A loop that mixes aromatic rings, acidic side chains and exposed backbone poses a double problem: a binder must shelter the greasy parts from water while giving the polar groups partners to replace the water they lose. Here the loop belongs to a stress responsive A/B barrel domain from Thorsellia, and the binder is a nanobody. All structures and binding effects below are computed, and however plausible, none has been measured.

The target sequence is: MIRHIVLFRLHEFADGFDKNTNIERVKAALLACKSLPGIEKFEVITAKDGLEATMDVLLDTVFTDKSALDAYQVAPIHQEAVELIGKVRSARECFDYEI

The starting nanobody is: EVQLVESGGGLVQPGGSLRLSCAASGGISINDDMGWFRQAPGKEREFVAAIKVSDGTTAYADSVKGRFTISADNSKNTAYLQMNSLKPEDTAVYYCAKNSGGPEPDWGQGTLVTVSS

In silico complex, binder last:
């Protein structure tokens, strides 16, 4: 299985919205992808008050194999999420590994 | 060098109106987002309003919705905040911001708005 971890930082405001609204827009767009085939885990986590977080959104996913991850990345509903995220994110970090 | 200069702040009675201006000496591009934030003494800076210059999409904090209106005039390189039905809770330093896609927005120096009888 492949674990795919992505972290995003968002702009203070972008695309006509404030950061908190954009966090919720990004979270909703990512969660819309969790029904795609080959997904074992799909969690979208945001920062919690009182805990250190230098990024705003954590995507923590597990795919059955690399083929499932590749299919996810080109899926139309995922491309919609990528388009939104590209308008509002100020940073992206990614780490994939086999489990 | 981009500078944002706010003006139009002052003392106003509850129920009154003010119009804030934000002059952007480096200009406002069609791809920019313009925003207004405010900070009361001892509080965190909070979002007030934002506008997407390209299509006029706007957002407002719940506390100001229906009372405040953000606008931008690219030909004058100026963003505005029309503030109506002002309340004592609106007392703050108001900051203009411009997001041109860089890691941080450009910020103005702030203009003080005091709502008091």
């Amino acid at each position: 299985m492949i674990r795919h971890i992505v972290l995003f930082r968002l702009h203070e405001f972008a695309d006509g919205f404030d950061k908190n609204t954009n966090i919720e827009r990004v979270k909703a767009a990512l969660l819309a992808c969790k029904s795609l085939p080959g997904i074992e885990k799909f969690e979208v986590i945001t920062a919690k008050d009182g805990l250190e977080a230098t990024m705003d959104v954590l995507l923590d996913t597990v795919f059955t194999d690399k083929s499932a991850l590749d299919a996810y990345q080109v899926a139309p509903i995922h491309q919609e999420a990528v388009e939104l995220i590209g308008k509002v994110r100020s940073a992206r970090e990614c780490f994939d590994y086999e489990i | 060098e981009v500078q944002l200069v706010e003006s139009g702040g002052g003392l106003v009675q509850p129920g009154g109106s003010l119009r804030l201006s934000c002059a952007a000496s480096g200009g406002i591009s069609i791809n920019d987002d313009m925003g207004w934030f405010r900070q009361a003494p001892g509080k965190e800076r909070e979002f007030v309003a934002a506008i997407k210059v390209s299509d006029g999409t706007t957002a407002y904090a719940d506390s100001v919705k229906g009372r405040f209106t953000i606008s931008a005039d690219n030909s004058k390189n100026t963003a505005y905040l029309q503030m109506n039905s002002l309340k004592p809770e609106d007392t703050a330093v108001y900051y203009c911001a411009k997001n041109s896609g860089g890691p941080e927005p450009d910020w103005g120096q702030g203009t003080l708005v005091t709502v008091s009888s």

Numbering runs sequentially along each chain, without an antibody scheme. The site is the target loop from His11 to Asp18, with Ser90 on a nearby strand. At the start, binder residues Asp33, Phe37, Ala50, Ala97 and Asn99 surround target Phe13, while binder Lys52 forms a salt bridge with target Asp15. Every mutation is in the binder, and each variant is compared with the parent, the best design so far.

Q: Asp33Tyr + Ala50Arg: keep or toss, on predicted binding?

A: Toss; predicted binding worsens sharply. In the parent, Asp33 in CDR1 lies against target Phe13 and Ala14 and hydrogen-bonds to the backbone of Asp15 and Gly16, while Ala50 in CDR2 touches Phe13. The variant has no reliable pose. Losing the carboxylate or crowding the ring with arginine could each be responsible.

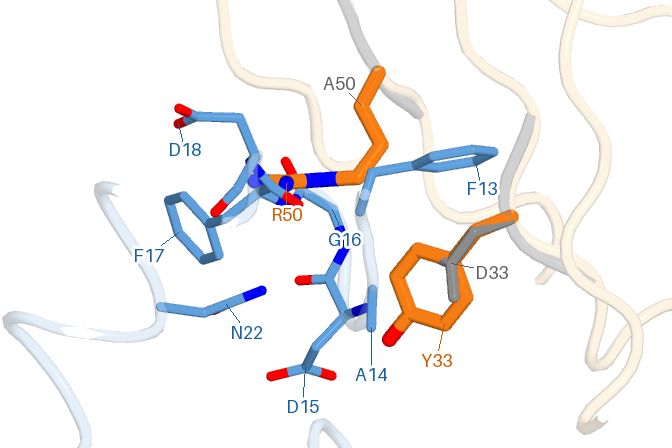
Asp33Tyr + Ala50Arg overlaid on the parent's pose near target Phe13 to Asp18, with old side chains gray, new ones orange and target residues blue. The close-ups each come from a single predicted structure, whose polar contacts are dashed; the text goes by what most predictions agree on, which may be fewer bonds.

Q: Is it true that Gly101Asp would leave predicted binding unaffected?

A: No, it would drop steeply. Gly101 in CDR3 only grazes target His11, and with aspartate the model cannot place the binder convincingly. So faint a contact does not explain the loss; perhaps CDR3 needs a backbone shape that glycine adopts easily.

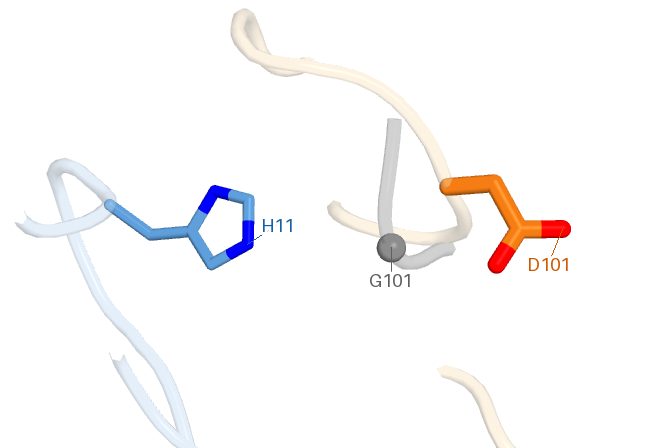
Gly101Asp beside target His11.

Q: Which better describes Gly101His + Pro103Phe in the model: a stronger binder than the parent, or a weaker one?

A: A much weaker one. The original CDR3 residues just brush target His11 and Ser90, respectively, and the variant finds no settled pose. Glycine and proline both shape loops, so replacing them may distort CDR3, though their effects are not separated here.

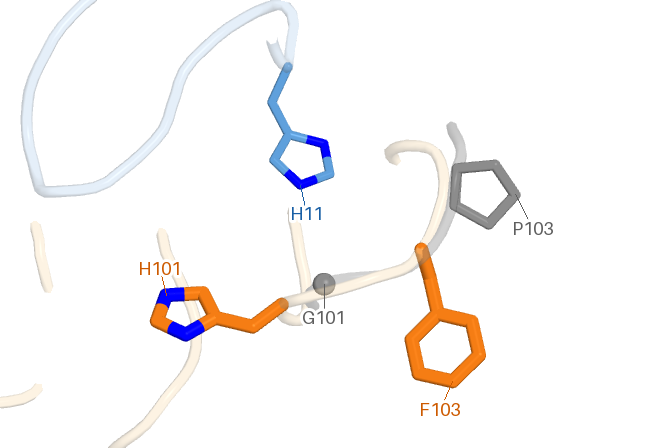
Gly101His + Pro103Phe overlaid on the parent's pose, with target His11.

Q: Does Asn99Gly render the binder less effective in the prediction?

A: Yes, far less effective. Asn99 in CDR3 rests against target His11 and Phe13 and hydrogen-bonds to the Phe13 backbone. Glycine has no side chain for either job, which probably explains why no dependable pose remains.

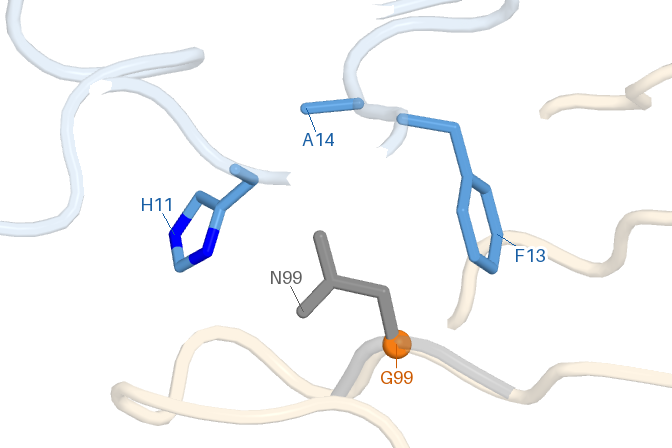
Asn99Gly overlaid on the parent's pose, with target His11, Phe13 and Ala14.

Q: Would the binder be expected to bind better or worse after Asn99Tyr?

A: Worse, apparently, and its placement is uncertain. Tyrosine offers plenty of surface for target His11 and Phe13, but its hydroxyl lies much farther out than asparagine's amide. It seems unlikely to reproduce the short reach to the Phe13 backbone.

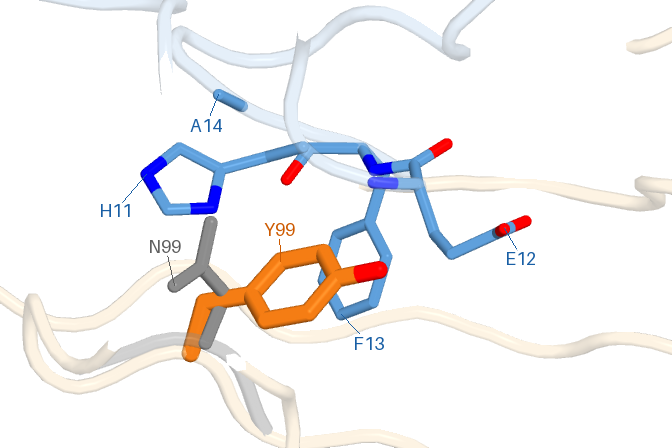
Asn99Tyr overlaid on the parent's pose, with target His11 to Ala14.

Q: Ala50Ile: keep or toss, going by the model?

A: Toss; modelled binding falls a long way. Alanine's methyl group meets target Phe13, whereas isoleucine yields no trustworthy pose. A hydrocarbon side chain should suit an aromatic neighbor, so the likely trouble is this one's size or shape.

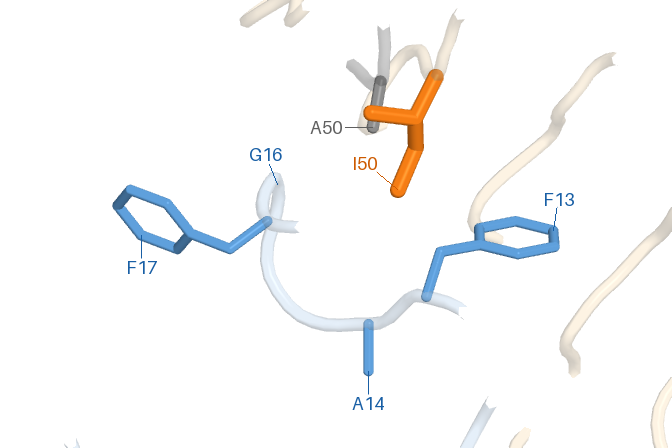
Ala50Ile with target Phe13, Ala14, Gly16 and Phe17.

Q: Is it true that Ala97Gly + Gly102Ser would leave computed binding unaffected?

A: Yes, essentially unaffected. In CDR3, removing the Ala97 methyl loosens contact with target Phe13, but the binder's framework Trp107 now meets that ring, perhaps compensating. Ser102 retains the hydrogen bond to target His11, which comes from the binder's backbone. The parent stays.

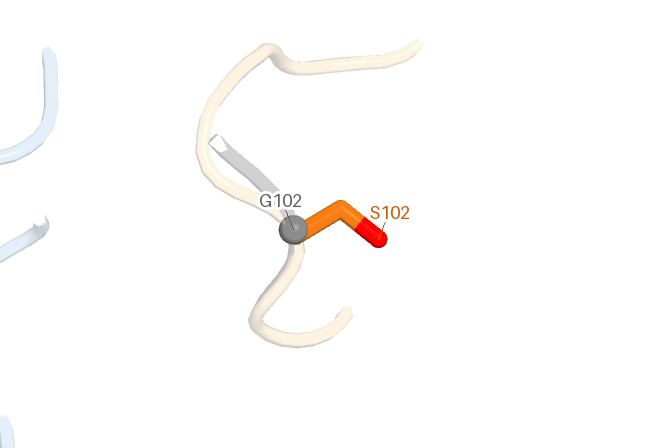
Gly102Ser, with no target residue near enough to draw.

Q: Is the Gly35Phe variant predicted to be a stronger binder than the parent, or a weaker one?

A: A far weaker one, with no credible pose. Gly35 in CDR1 lies at the edge of contact with target Phe13. Pairing aromatic rings can be favorable, but this new ring probably fills space that the target's own ring needs.

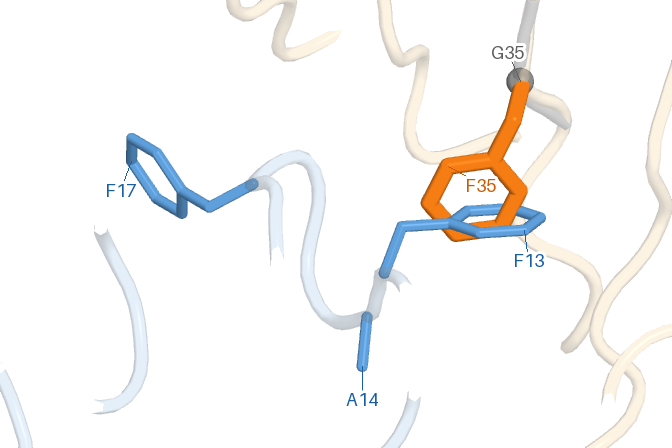
Gly35Phe overlaid on the parent's pose, with target Phe13, Ala14 and Phe17.

Q: Does Ala97Val + Gly102Ala make the modelled binder less effective?

A: Yes, much less. The parent's Ala97 contact with target Phe13 and Gly102 backbone bond to His11 give way to an unresolved pose. Branched valine may crowd the ring, but neither mutation is tested alone.

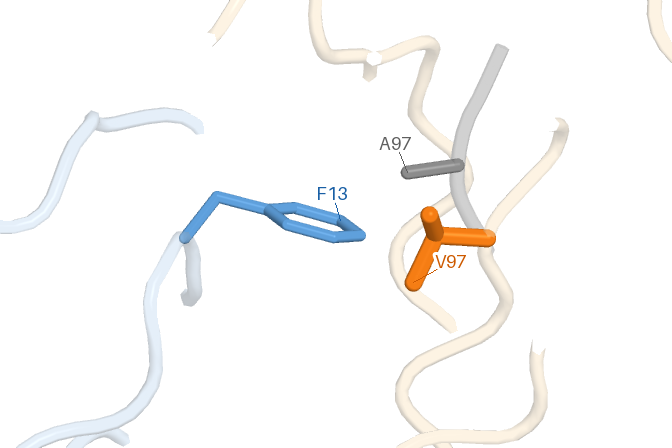
Ala97Val next to target Phe13.

Q: Would predicted binding be better or worse after Gly102Arg?

A: Neither, it should be similar. Arg102 preserves the backbone hydrogen bond to target His11 and adds no new contact. Its long, charged side chain presumably stays in solvent. The mutation is not adopted here.

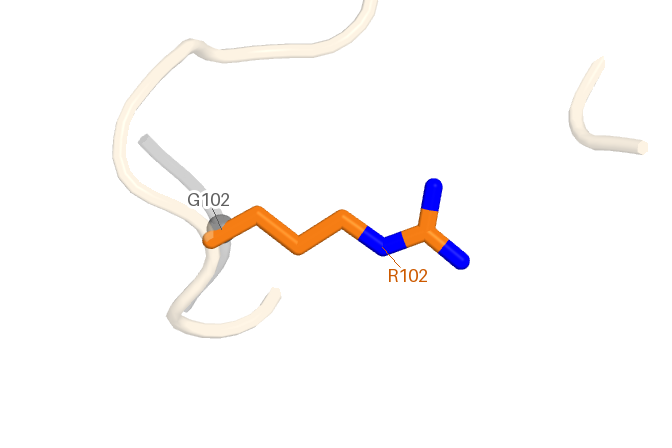
Gly102Arg, with no target residue within drawing range.

Q: Pro105Glu: keep or toss, as far as computed binding goes?

A: Keep; computed binding improves. Pro105 in CDR3 merely skims target Phe13. Glutamate lies against target His11 and Glu12, hydrogen-bonding to His11 and to the Glu12 backbone, and binder Trp107 also gains contact with Glu12. These additions appear to outweigh the loss of a backbone hydrogen bond between binder Ala59 and target Gly16. This variant becomes the parent.

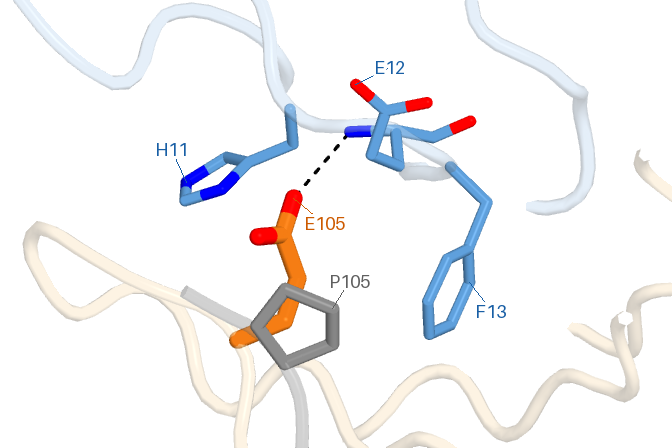
Pro105Glu with target His11, Glu12 and Phe13.

Q: Is it true that Asn99Leu would make no difference to predicted binding?

A: No, it would drop heavily, leaving no reliable pose. Leucine is roughly asparagine's size and could cover target His11 and Phe13, but it cannot hydrogen-bond to the Phe13 backbone. Together with the glycine and tyrosine results, this suggests that a precisely placed amide matters more than bulk.

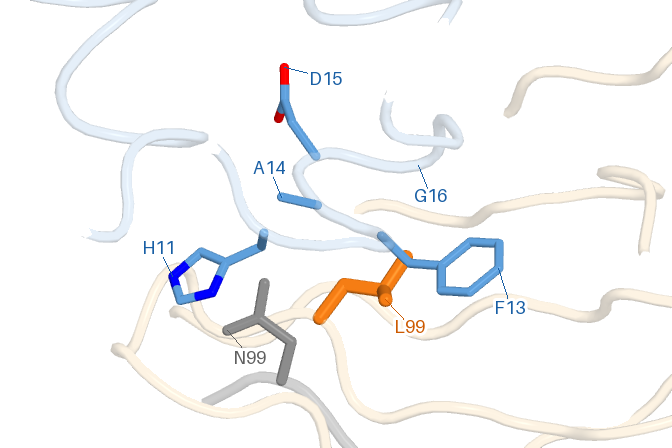
Asn99Leu with target His11 and Phe13 to Gly16.

Q: Which better describes Ala59Tyr + Glu105Thr: a stronger predicted binder than the parent, or a weaker one?

A: A much weaker one, which the model cannot seat securely. Ala59 in CDR2 lightly touches target Gly16, Phe17 and Asp18, where tyrosine may not fit. Threonine, meanwhile, may be too short for glutamate's bonds to target His11 and Glu12. Either change could account for the result.

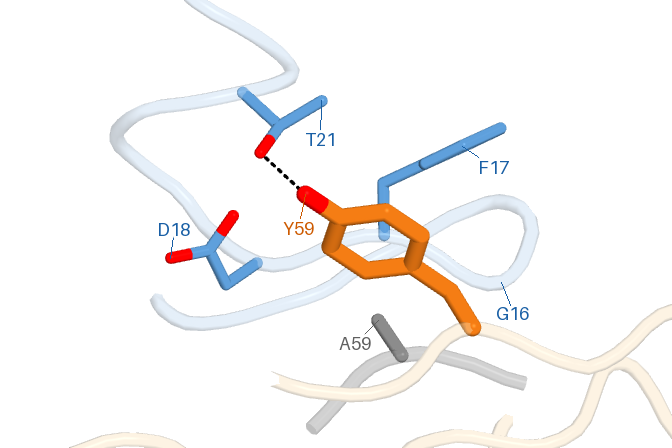
Ala59Tyr with target Gly16, Phe17, Asp18 and Thr21.

Q: Does Ala50Val + Gly102Arg render the binder less effective in the model?

A: No, more effective, and both mutations pass into the new parent. Val50 keeps alanine's contact with target Phe13 and extends it to Gly16 and Phe17. Arg102 now only grazes target His11, without the backbone bond. Since Gly102Arg alone was neutral on an earlier parent, valine is the likelier source of the gain. The space seems to admit valine but not isoleucine, one carbon larger, although isoleucine was also tried on that earlier parent.

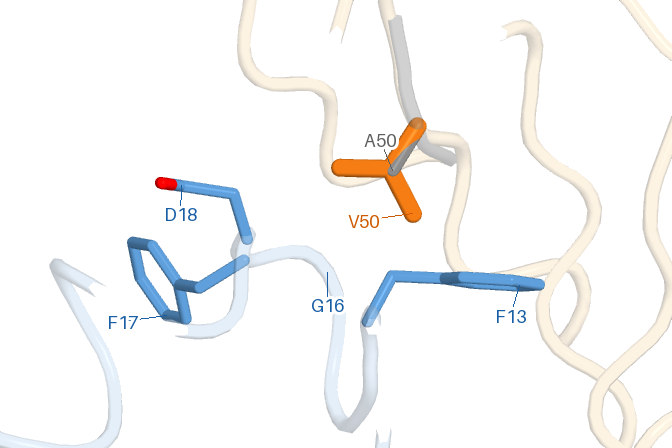
Ala50Val with target Phe13, Gly16, Phe17 and Asp18.

Q: Would the binder be expected to bind better or worse after Met34Val + Ala59Ile?

A: Far worse, with no convincing pose. Met34 in CDR1 scarcely reaches target Phe13, and Ala59 just brushes Gly16 and Phe17. These light contacts say little about the cause. Valine might disturb the nanobody's core, or isoleucine might sit badly against the target's backbone.

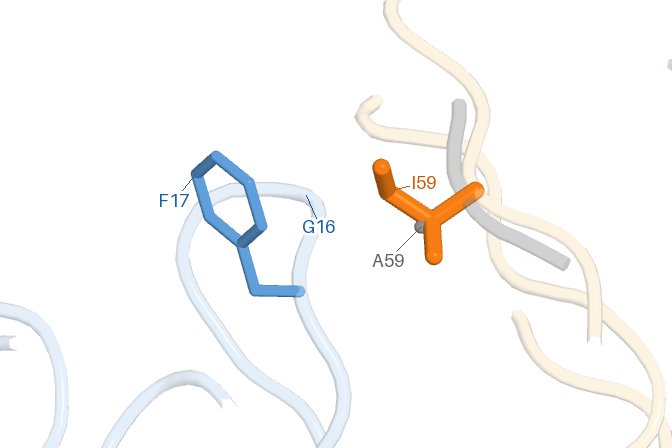
Ala59Ile with target Gly16 and Phe17.

Q: Thr58Ile + Pro103Glu: keep or toss, on modelled binding?

A: Either; modelled binding is about the same, so the parent stands. Ile58 in CDR2 skims target Gly16 as threonine did, and binder Thr57 settles closer to that glycine. Glu103 adds target Arg9 to proline's faint contacts with His11 and Ser90, but the opposite charges form no salt bridge.

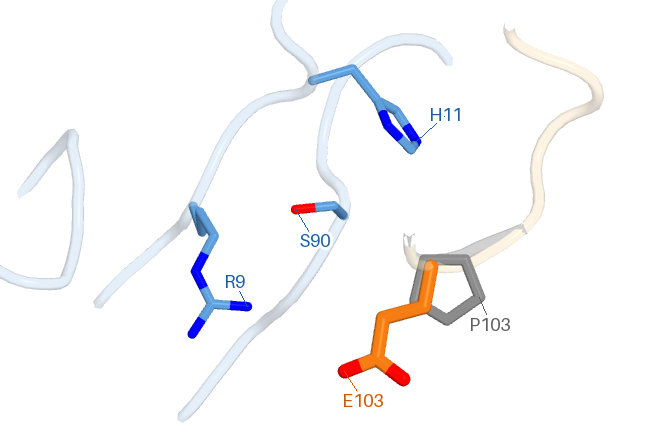
Pro103Glu with target Arg9, His11 and Ser90.

Q: Is it true that Ala59Asn would leave predicted binding unaffected?

A: No, it would rise. Where alanine only brushed target Gly16 and Phe17, asparagine hydrogen-bonds to the Gly16 backbone and nestles against Phe17. Glycine leaves its backbone accessible, and a compact amide seems well suited to it, regaining a link lost with Pro105Glu. Asn59 joins the parent.

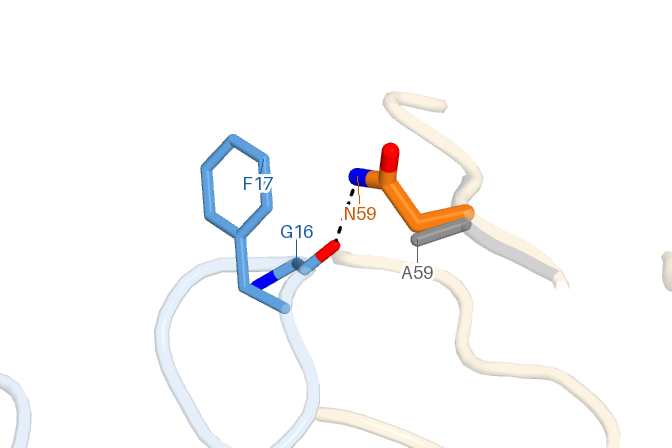
Ala59Asn with target Gly16 and Phe17.

Q: Is Arg102Tyr computed to be a stronger binder than the parent, or a weaker one?

A: Neither; it binds equivalently in the model. Tyrosine, like arginine, makes only glancing contact with target His11. Trading a charge for a ring apparently matters little so far from the target's surface, and Arg102 stays.

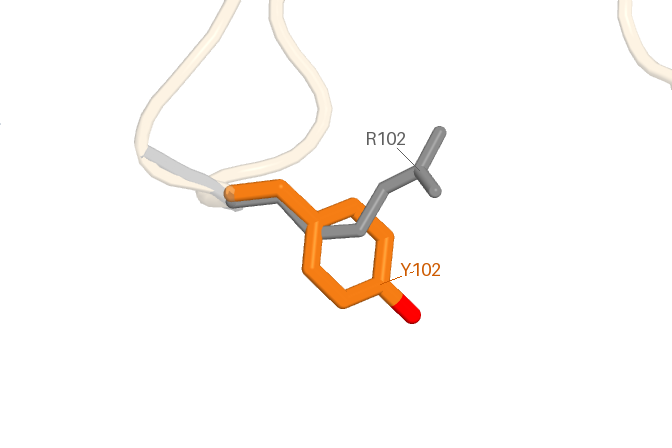
Arg102Tyr, with no target residue close enough to show.

Q: Does Thr57Ser make the binder less effective, as predicted?

A: No; it should be about equally effective. Thr57 in CDR2 just reaches target Gly16, and serine has no lasting contact with the target. That marginal touch seems dispensable, and the parent is retained.

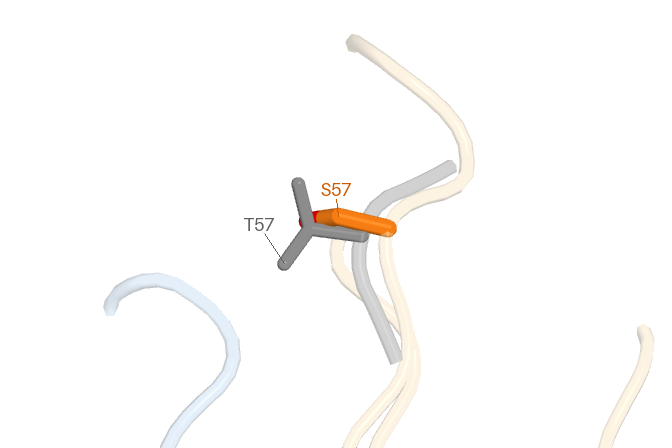
Thr57Ser, with no target residue near enough to appear.

The best design overall carries Ala50Val + Ala59Asn + Gly102Arg + Pro105Glu. It is predicted to bind far better than the starting nanobody, with moderate confidence in the modelled interface.

Its sequence is: EVQLVESGGGLVQPGGSLRLSCAASGGISINDDMGWFRQAPGKEREFVAVIKVSDGTTNYADSVKGRFTISADNSKNTAYLQMNSLKPEDTAVYYCAKNSGRPEEDWGQGTLVTVSS

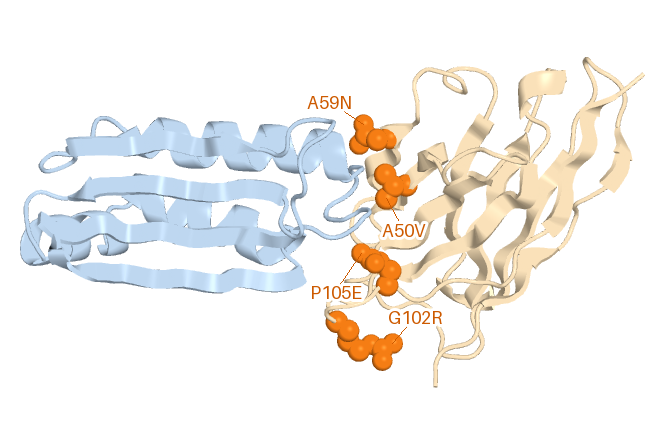
The final complex, with the target pale blue, the binder pale orange and side chains that differ from the start as orange spheres.

The predictions favor a snug pocket for target Phe13, lined by binder Phe37, Val50 and Ala97, with glycine left at binder position 35. Valine at 50 also reaches target Phe17. Around this pocket, they favor polar side chains that meet the loop's backbone: binder Asn99 for target Phe13, Asn59 for Gly16, and Glu105 for Glu12 as well as the His11 side chain. Binder Asp33 bonds to the backbone of target Asp15 and Gly16, and binder Lys52 pairs with Asp15, while framework Phe47 and Trp107 cover target Asp18 and Glu12. Those four residues persist, though none is tested alone.

The predictions disfavor extra bulk around the ring, such as phenylalanine at binder position 35 or isoleucine at 50, and every replacement tried for binder Asn99 or Gly101. Large hydrophobic residues at 59 and valine at 97 are suspect, but appear only in paired mutations. Binder positions 57, 58, 102 and 103 can accept some changes with little predicted effect. In these models, the target chiefly wants room for its phenylalanine and well-placed hydrogen-bond partners for the backbone around it.